# Nanobody interface with a Neisseria DUF5071 domain-containing protein

Target, a DUF5071 domain-containing protein from Neisseria: MFKDELNEFIRLISDPESELDEWYLSDFKDEHIWKMQSYEAFSCLREAVPYLFAYPRYGYELLEIISALKETSDTTELFYEPGIVPLLIDLYKEDSYLINMVKRIFNCRYGKLSLSG

Starting nanobody, numbered sequentially along the chain: QVQLQESGGGLVQPGSSLRLSCAASGFTSDDYVDHWVRQAPGKGPEWVSSISDDDGVTNYATSVKGRFSISRDNPSKTLYLQMNSLRPEDSAVYYCARMDMSPSGSSGSDGFYRGQGTQVTVSS

Predicted structure:
């Protein structure tokens, strides 16, 4: 199950004893995401969104994973409750790079949060 | 039917402490993230703190770190926010929120739940 792989990924990156190379994130995407069917990626996309609030310190990795899932799903459907977007913007307010990722992933359907194309 | 109920708000002086509670009922999933958010008049919502179900890891906004403490009591299904050294800028309606990390166990569209809020006013 993708959720088990995501939980193991979080465990590995959070463990200071882990021997991660520079490819850890791209390897995860290659192994678990790019080969998914669109419907599978959409289901996993919805499951991944809550992780942003559970593990905010891994926002970069999680947003990259969510972006890859969204791309593979090729979806125009909502995969999250719109009310979380202002909370995500506030959650990452001190990191402009992560803010821009949030805006791209959760774009255009949400007024002020659809500003950057 | 799922429900979150906040309590424990009130009017206090700066430097006071206050403990907010959030009682959860009706949830069938055991895999979620709980958090506190707040909203002051005329401002956008502000994320305050979160606690993950799985590993009990806590996170705090920089504005409250060192002053606030989030905790859960799983037997009583209650989420807490201990607020110490309160400041006027902490005045807001505080909401507890739960996101179901297994969307199949949530309402079909969102898996996000929020209570009605409890008012905290810190005034000199």
């Amino acid at each position: 199950m993708f959720k088990d792989e995501l939980n193991e990924f979080i465990r590995l990156i959070s463990d200071p004893e882990s021997e991660l190379d520079e490819w850890y994130l791209s390897d995860f995407k290659d192994e678990h995401i790019w080969k998914m069917q669109s419907y599978e990626a959409f289901s996993c996309l919805r499951e991944a969104v809550p992780y942003l609030f559970a593990y905010p310190r891994y926002g970069y990795e999680l947003l990259e994973i969510i972006s890859a899932l969204k791309e593979t799903s090729d979806t125009t459907e909502l995969f999250y409750e719109p009310g979380i977007v202002p909370l995500l913007i506030d959650l990452y307010k001190e990191d402009s790079y992560l803010i821009n990722m949030v805006k791209r992933i959760f774009n255009c359907r949400y007024g002020k949060l659809s500003l950057s194309g | 039917q799922v429900q979150l109920q906040e309590s424990g708000g009130g009017l206090v002086q700066p430097g006071s402490s206050l403990r907010l509670s959030c009682a959860a009922s009706g949830f069938t999933s055991d895999d979620y993230v709980d958090h506190w958010v707040r909203q002051a008049p005329g401002k956008g919502p502000e994320w305050v703190s979160s606690i993950s179900d799985d590993d009990g890891v806590t996170n705090y906004a920089t504005s409250v770190k060192g002053r606030f403490s989030i905790s859960r009591d799983n037997p009583s299904k209650t989420l807490y926010l201990q607020m110490n050294s309160l400041r006027p800028e902490d005045s807001a309606v505080y909401y507890c929120a739960r996101m179901d990390m297994s969307p199949s166990g949530s309402s079909g569209s969102d898996g996000f739940y929020r209570g009605q809020g409890t008012q905290v006013t810190v005034s000199s």

All structures and effects on binding here are a prediction model's estimates, presumably reasonable but not measured.

## CDR2 and the base of CDR3

The first variant combines Asp54Leu in CDR2 with Met99Arg in CDR3 and is a far poorer predicted binder than the starting design, which remains the baseline. Asp54 has no stable target contact, whereas Met99 rests on a hydrophobic patch of target Pro50, Phe53 and Ile84. The variant cannot be placed reliably on the target. A charge in that patch is the likely problem, although the mutations are not tested separately.

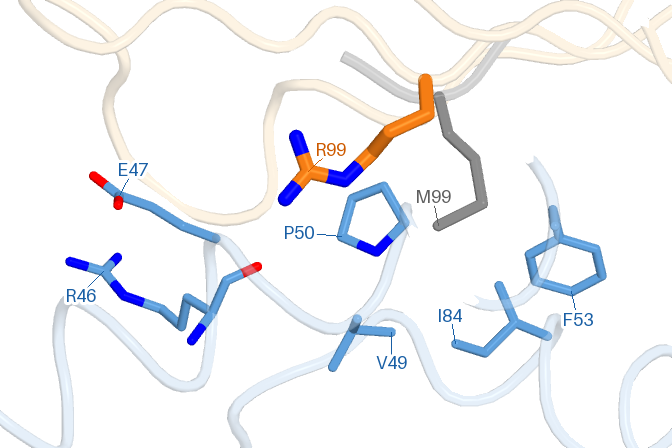
Met99Arg overlaid on the baseline pose, with the old side chain gray, the new one orange and target residues, including Pro50, Phe53 and Ile84, blue. Dashes in these pictures mark polar contacts in a single prediction; the description keeps to bonds found in a majority of the models.

Met99Asp with Ser102Phe, both in CDR3, also gives a much poorer predicted binder. Ser102 only grazes target Lys3 in the baseline, and the variant finds no convincing binding position. Charges of both signs at position 99 now accompany a large loss, suggesting that the patch needs a nonpolar partner, though Phe102 may contribute.

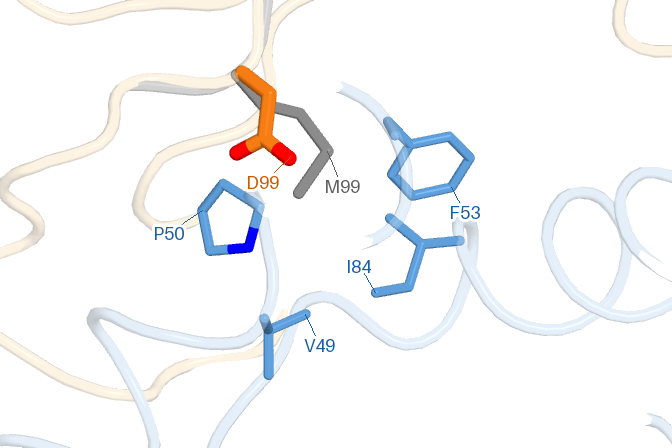
Met99Asp overlaid on the baseline pose beside target Val49, Pro50, Phe53 and Ile84.

Asp55Asn in CDR2 makes a better predicted binder and becomes the baseline. The aspartate brushes target Tyr55, while the neutral asparagine holds no lasting contact. Elsewhere, binder Tyr95 gains packing against target Leu115, and binder Met101 leaves target Ala54. Removing a charge from this acidic loop may help, but the contacts do not clearly explain the gain.

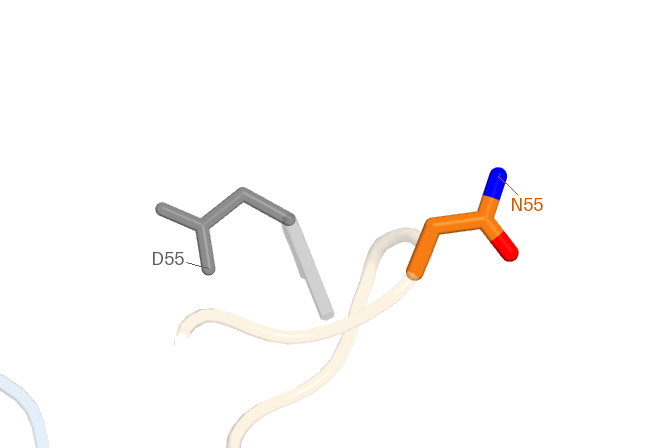
Asp55Asn with the earlier binder overlaid on the new pose and no target residue near enough to draw.

With Asn59Tyr in CDR2, the nanobody is a far poorer predicted binder. Asn59 hydrogen-bonds to the backbone of target Ala54 and lies against target Pro56. The tyrosine variant has no trustworthy pose, plausibly because the large ring cannot reproduce a short amide's hydrogen bond in the same space.

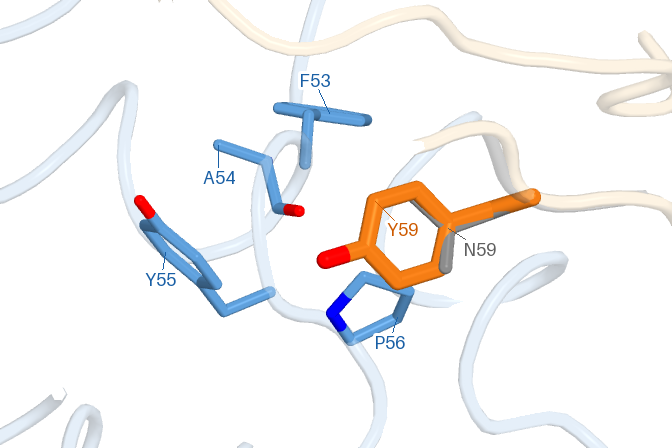
Asn59Tyr overlaid on the baseline pose beside target Phe53, Ala54, Tyr55 and Pro56.

## The middle of CDR3 and the edge of CDR2

Pro103Ala in CDR3 yields a poorer predicted binder. Proline packs against target Arg46 and Glu47, while alanine only just reaches Glu47. Binder Met101 regains target Ala54 and binder Ser106 adds a backbone hydrogen bond with target Arg46, but these apparently do not make up for the ring's packing or rigidity.

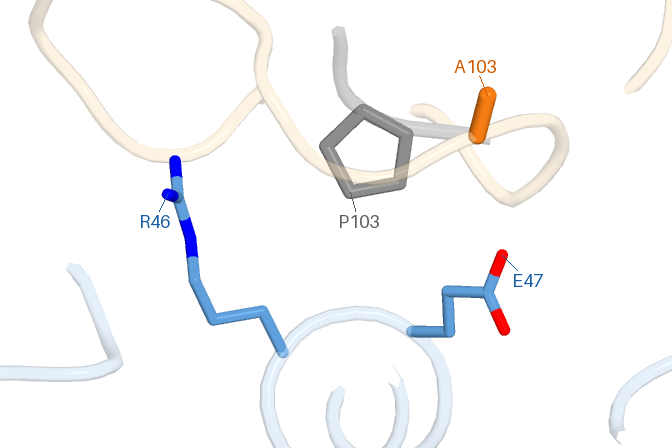
Pro103Ala beside target Arg46 and Glu47.

Pairing Asn59Leu in CDR2 with Gly105Glu in CDR3 produces a much poorer predicted binder. No reliable complex emerges, and either mutation could be responsible. Leucine is close to asparagine in size but lacks the amide that bonds to target Ala54. Gly105 makes a backbone hydrogen bond with target Arg46, which may depend on a loop shape that suits glycine.

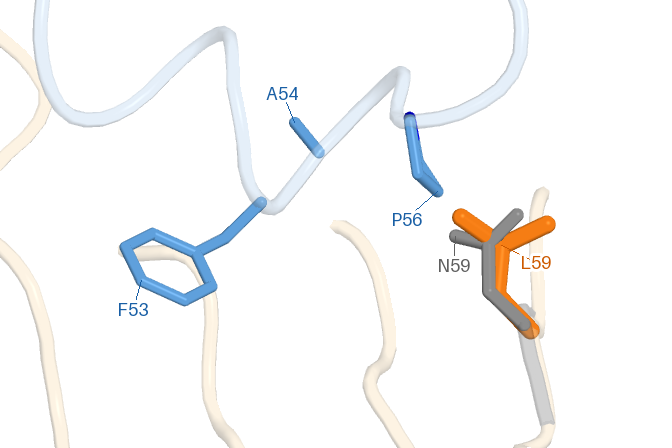
Asn59Leu overlaid on the baseline pose near target Phe53, Ala54 and Pro56.

The Pro103Gln variant is a poorer predicted binder than the baseline. Glutamine gives up proline's packing on target Arg46 and Glu47 and finds no steady partner. The loss comes despite gains elsewhere: binder Glu46 forms a salt bridge with target Lys93, binder Asp54 hydrogen-bonds to target Tyr55, and binder Met101 meets target Ala54. A flexible polar side chain appears to be no substitute for the ring.

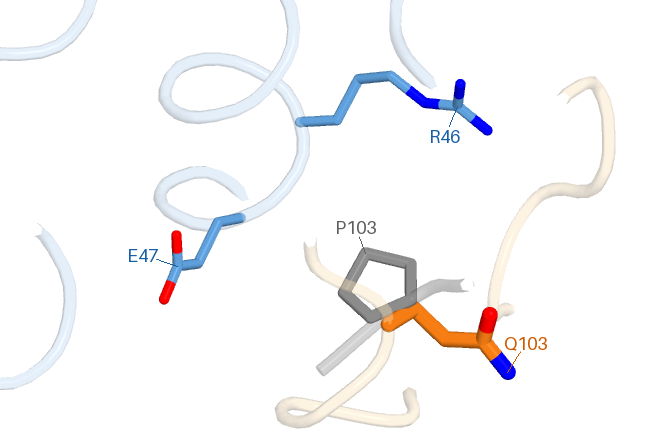
Pro103Gln beside target Arg46 and Glu47.

Gly108Pro, further along CDR3, gives a better predicted binder and is carried forward. Glycine makes backbone-to-backbone hydrogen bonds with target Leu78 and Tyr80. Proline, which has no backbone NH to donate, instead packs against Leu78 and bonds through its backbone to that of target Glu81. The ring probably helps by adding nonpolar contact and stiffening CDR3 against this target loop.

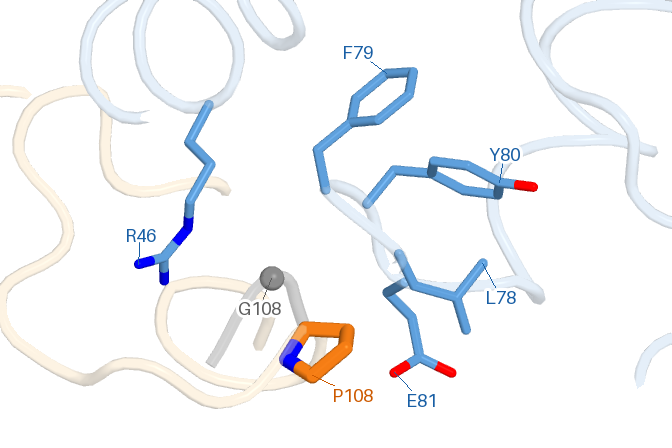
Gly108Pro with target Arg46, Leu78, Phe79, Tyr80 and Glu81.

## CDR1, CDR2 and the end of CDR3

Together, Val33Leu in CDR1 and Ser52Trp in CDR2 make a better predicted binder, and both join the baseline. Leu33 covers the same target residues as valine: Pro50, Phe53 and Ala54. Where serine only skims target Ala54 and Tyr55, the broad tryptophan ring lies against both and reaches target Tyr51.

Around them, binder Asn55 gains a hydrogen bond to target Tyr55 and binder Pro108 picks up target Tyr80. Binder Met99 leaves target Ile84, and binder Pro103 now rests on target Glu47 without Arg46. The added aromatic packing is a plausible source of the gain, but neither mutation is isolated.

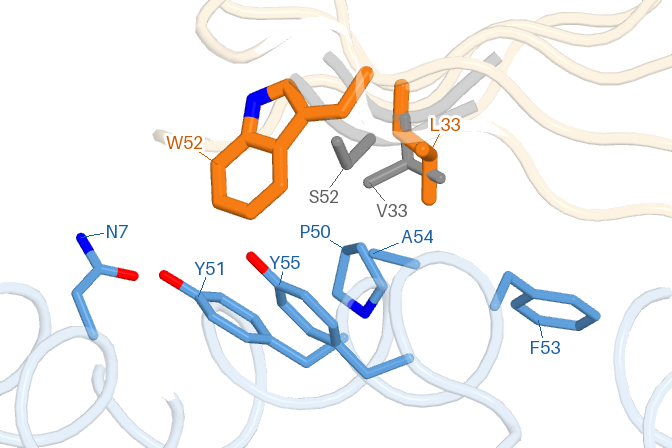
Val33Leu and Ser52Trp with target Pro50, Tyr51, Phe53, Ala54 and Tyr55.

Phe112Gly in CDR3 leaves a far poorer predicted binder. The phenyl ring sits against target Tyr80, Glu81 and Ile84, and glycine keeps none of this. Binder Trp52 trades target Ala54 for Lys3, binder Ser102 loses its hydrogen bond to that lysine, and binder Pro103 leaves target Glu47. Although binder Met99 recovers Ile84, the spread of these changes suggests that the ring anchors CDR3.

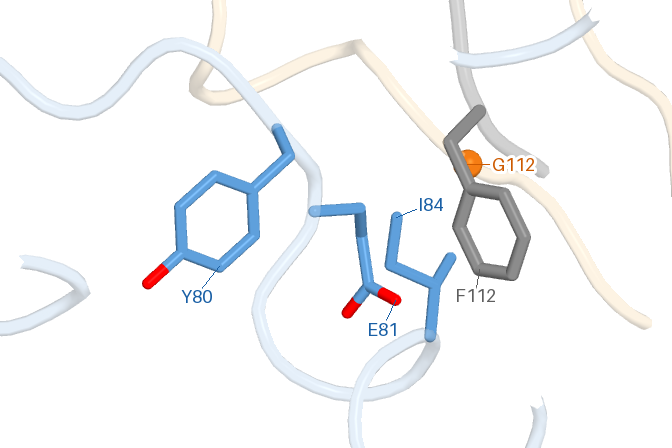
Phe112Gly beside target Tyr80, Glu81 and Ile84.

A variant carrying Asp110Tyr and Phe112Trp in CDR3 is a poorer predicted binder. Binder position 110 exchanges a backbone hydrogen bond with target Arg46 for packing along target Leu78 through Glu81. Trp112 keeps target Glu81 and Ile84 but contacts Leu87 in place of Tyr80. Binder Met99 regains Ile84, while binder Leu33, Ser107 and Pro108 lose their respective contacts with target Pro50, Arg46 and Leu78. The combined bulk may push the loop out of its earlier fit.

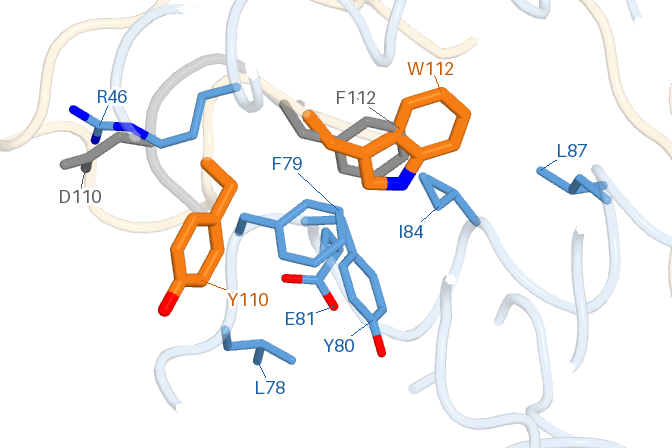
Asp110Tyr and Phe112Trp with target Arg46, Leu78 through Glu81, Ile84 and Leu87.

Phe112Tyr is about as good a predicted binder as the baseline, which keeps its phenylalanine. Tyrosine meets the same target residues, Tyr80, Glu81 and Ile84. Binder Met99 gains target Tyr80 as binder Leu33 loses target Pro50. The shared ring seems to do the work, with the hydroxyl merely tolerated.

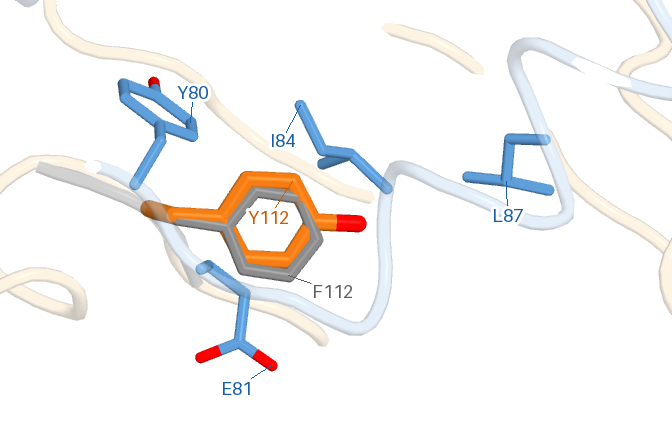
Phe112Tyr beside target Tyr80, Glu81, Ile84 and Leu87.

Leu33Gln in CDR1 results in a much poorer predicted binder. The nanobody adopts a different pose, in which residue 33 has left target Pro50, Phe53 and Ala54 and only brushes target Cys108 and Tyr110. Since valine and leucine both fit the original patch, the likely cause is the cost of burying a polar amide there.

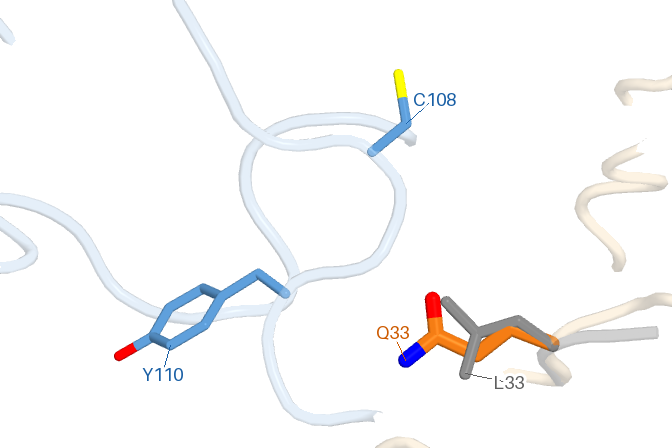
Leu33Gln with the earlier binder overlaid on the new pose, near target Cys108 and Tyr110.

Combining Trp52Pro in CDR2 with Gly111Met in CDR3 gives a poorer predicted binder. Proline loses the tryptophan's hold on target Tyr51, Ala54 and Tyr55, and binder Asn55 no longer bonds to Tyr55. Met111 packs against target Arg46, Phe79 and Tyr80, where glycine scarcely reaches Tyr80, but binder Pro108 loses its contacts with target Tyr80 and Glu81. These losses seem to outweigh the new CDR3 packing, though each mutation's share is unknown.

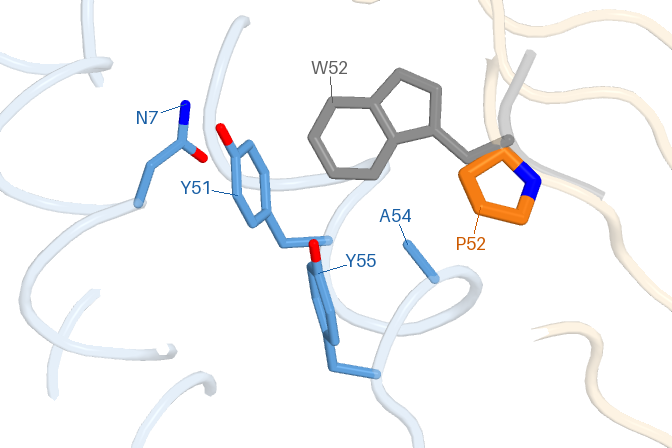
Trp52Pro beside target Asn7, Tyr51, Ala54 and Tyr55.

## CDR3 near target Arg46 and Glu47

With Pro103His, the design is a far poorer predicted binder. Histidine makes only glancing contact with target Glu47, where proline packs. Hydrogen bonds also disappear along the loop, from binder Ser102, Pro108 and Asp110 to target Lys3, Glu81 and Arg46, respectively. Alanine, glutamine and histidine all fall short, which suggests that proline helps set the shape of CDR3.

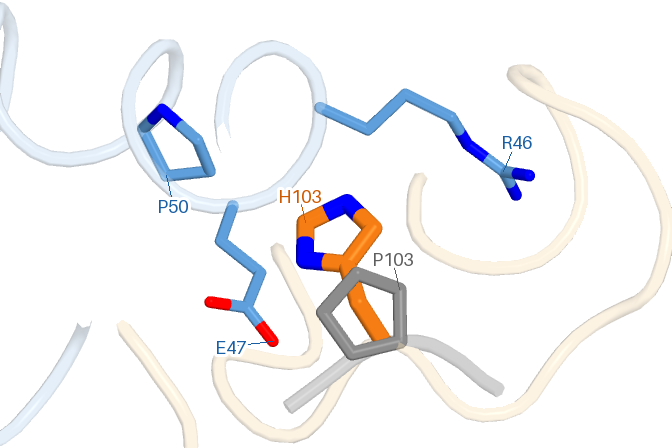
Pro103His with target Arg46, Glu47 and Pro50.

Ser107Leu in CDR3 makes a comparable predicted binder and is not carried forward. Both residues form a backbone hydrogen bond with target Arg46, so the side chain probably matters little. New contacts from binder Gln39, Tyr95 and Arg114 to target Leu113 or Leu115 bring no clear benefit.

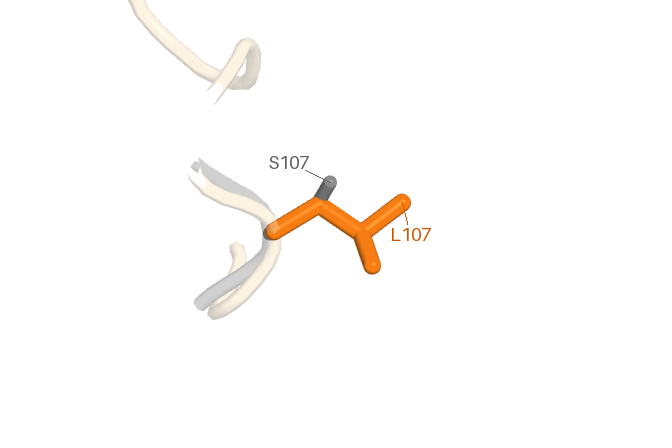
Ser107Leu, with no target residue near enough to draw.

## The whole interface

The best design carries Val33Leu, Ser52Trp, Asp55Asn and Gly108Pro. It is a far better predicted binder than the start, and its interface is modelled with confidence.

Its sequence: QVQLQESGGGLVQPGSSLRLSCAASGFTSDDYLDHWVRQAPGKGPEWVSSIWDDNGVTNYATSVKGRFSISRDNPSKTLYLQMNSLRPEDSAVYYCARMDMSPSGSSPSDGFYRGQGTQVTVSS

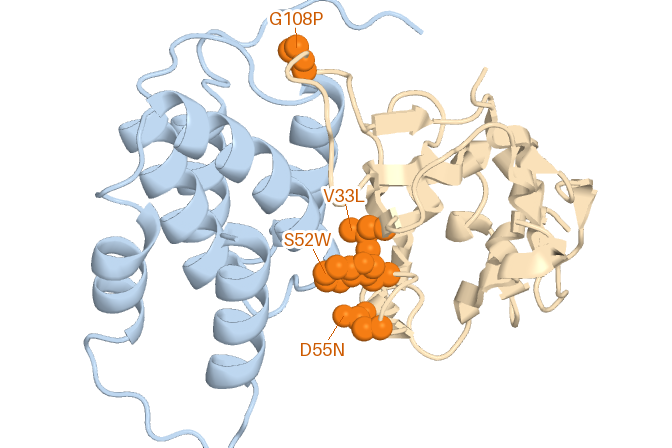
The final complex, with the target pale blue, the binder pale orange and the side chains that differ from the start as orange spheres.

The predictions favor nonpolar binder residues over target Pro50 and Phe53, here Leu33 and Met99. Beside them, Trp52, introduced together with Leu33, covers target Tyr51 and Tyr55, while the small neutral amides of binder Asn55 and Asn59 supply hydrogen bonds. Framework residues Val37, Pro45 and Trp47 contact the target helix around Leu87, but their preferences are untested.

In CDR3, the predictions favor prolines at 103 and 108, phenylalanine or tyrosine at 112, and a backbone placed to hydrogen-bond with target Arg46 and Glu81. They disfavor a polar residue at 33, a bulky ring at 59, replacing Pro103 and removing the ring at 112. Paired mutations also argue, less directly, against charge at 99, proline at 52 and enlarging 110 and 112 together.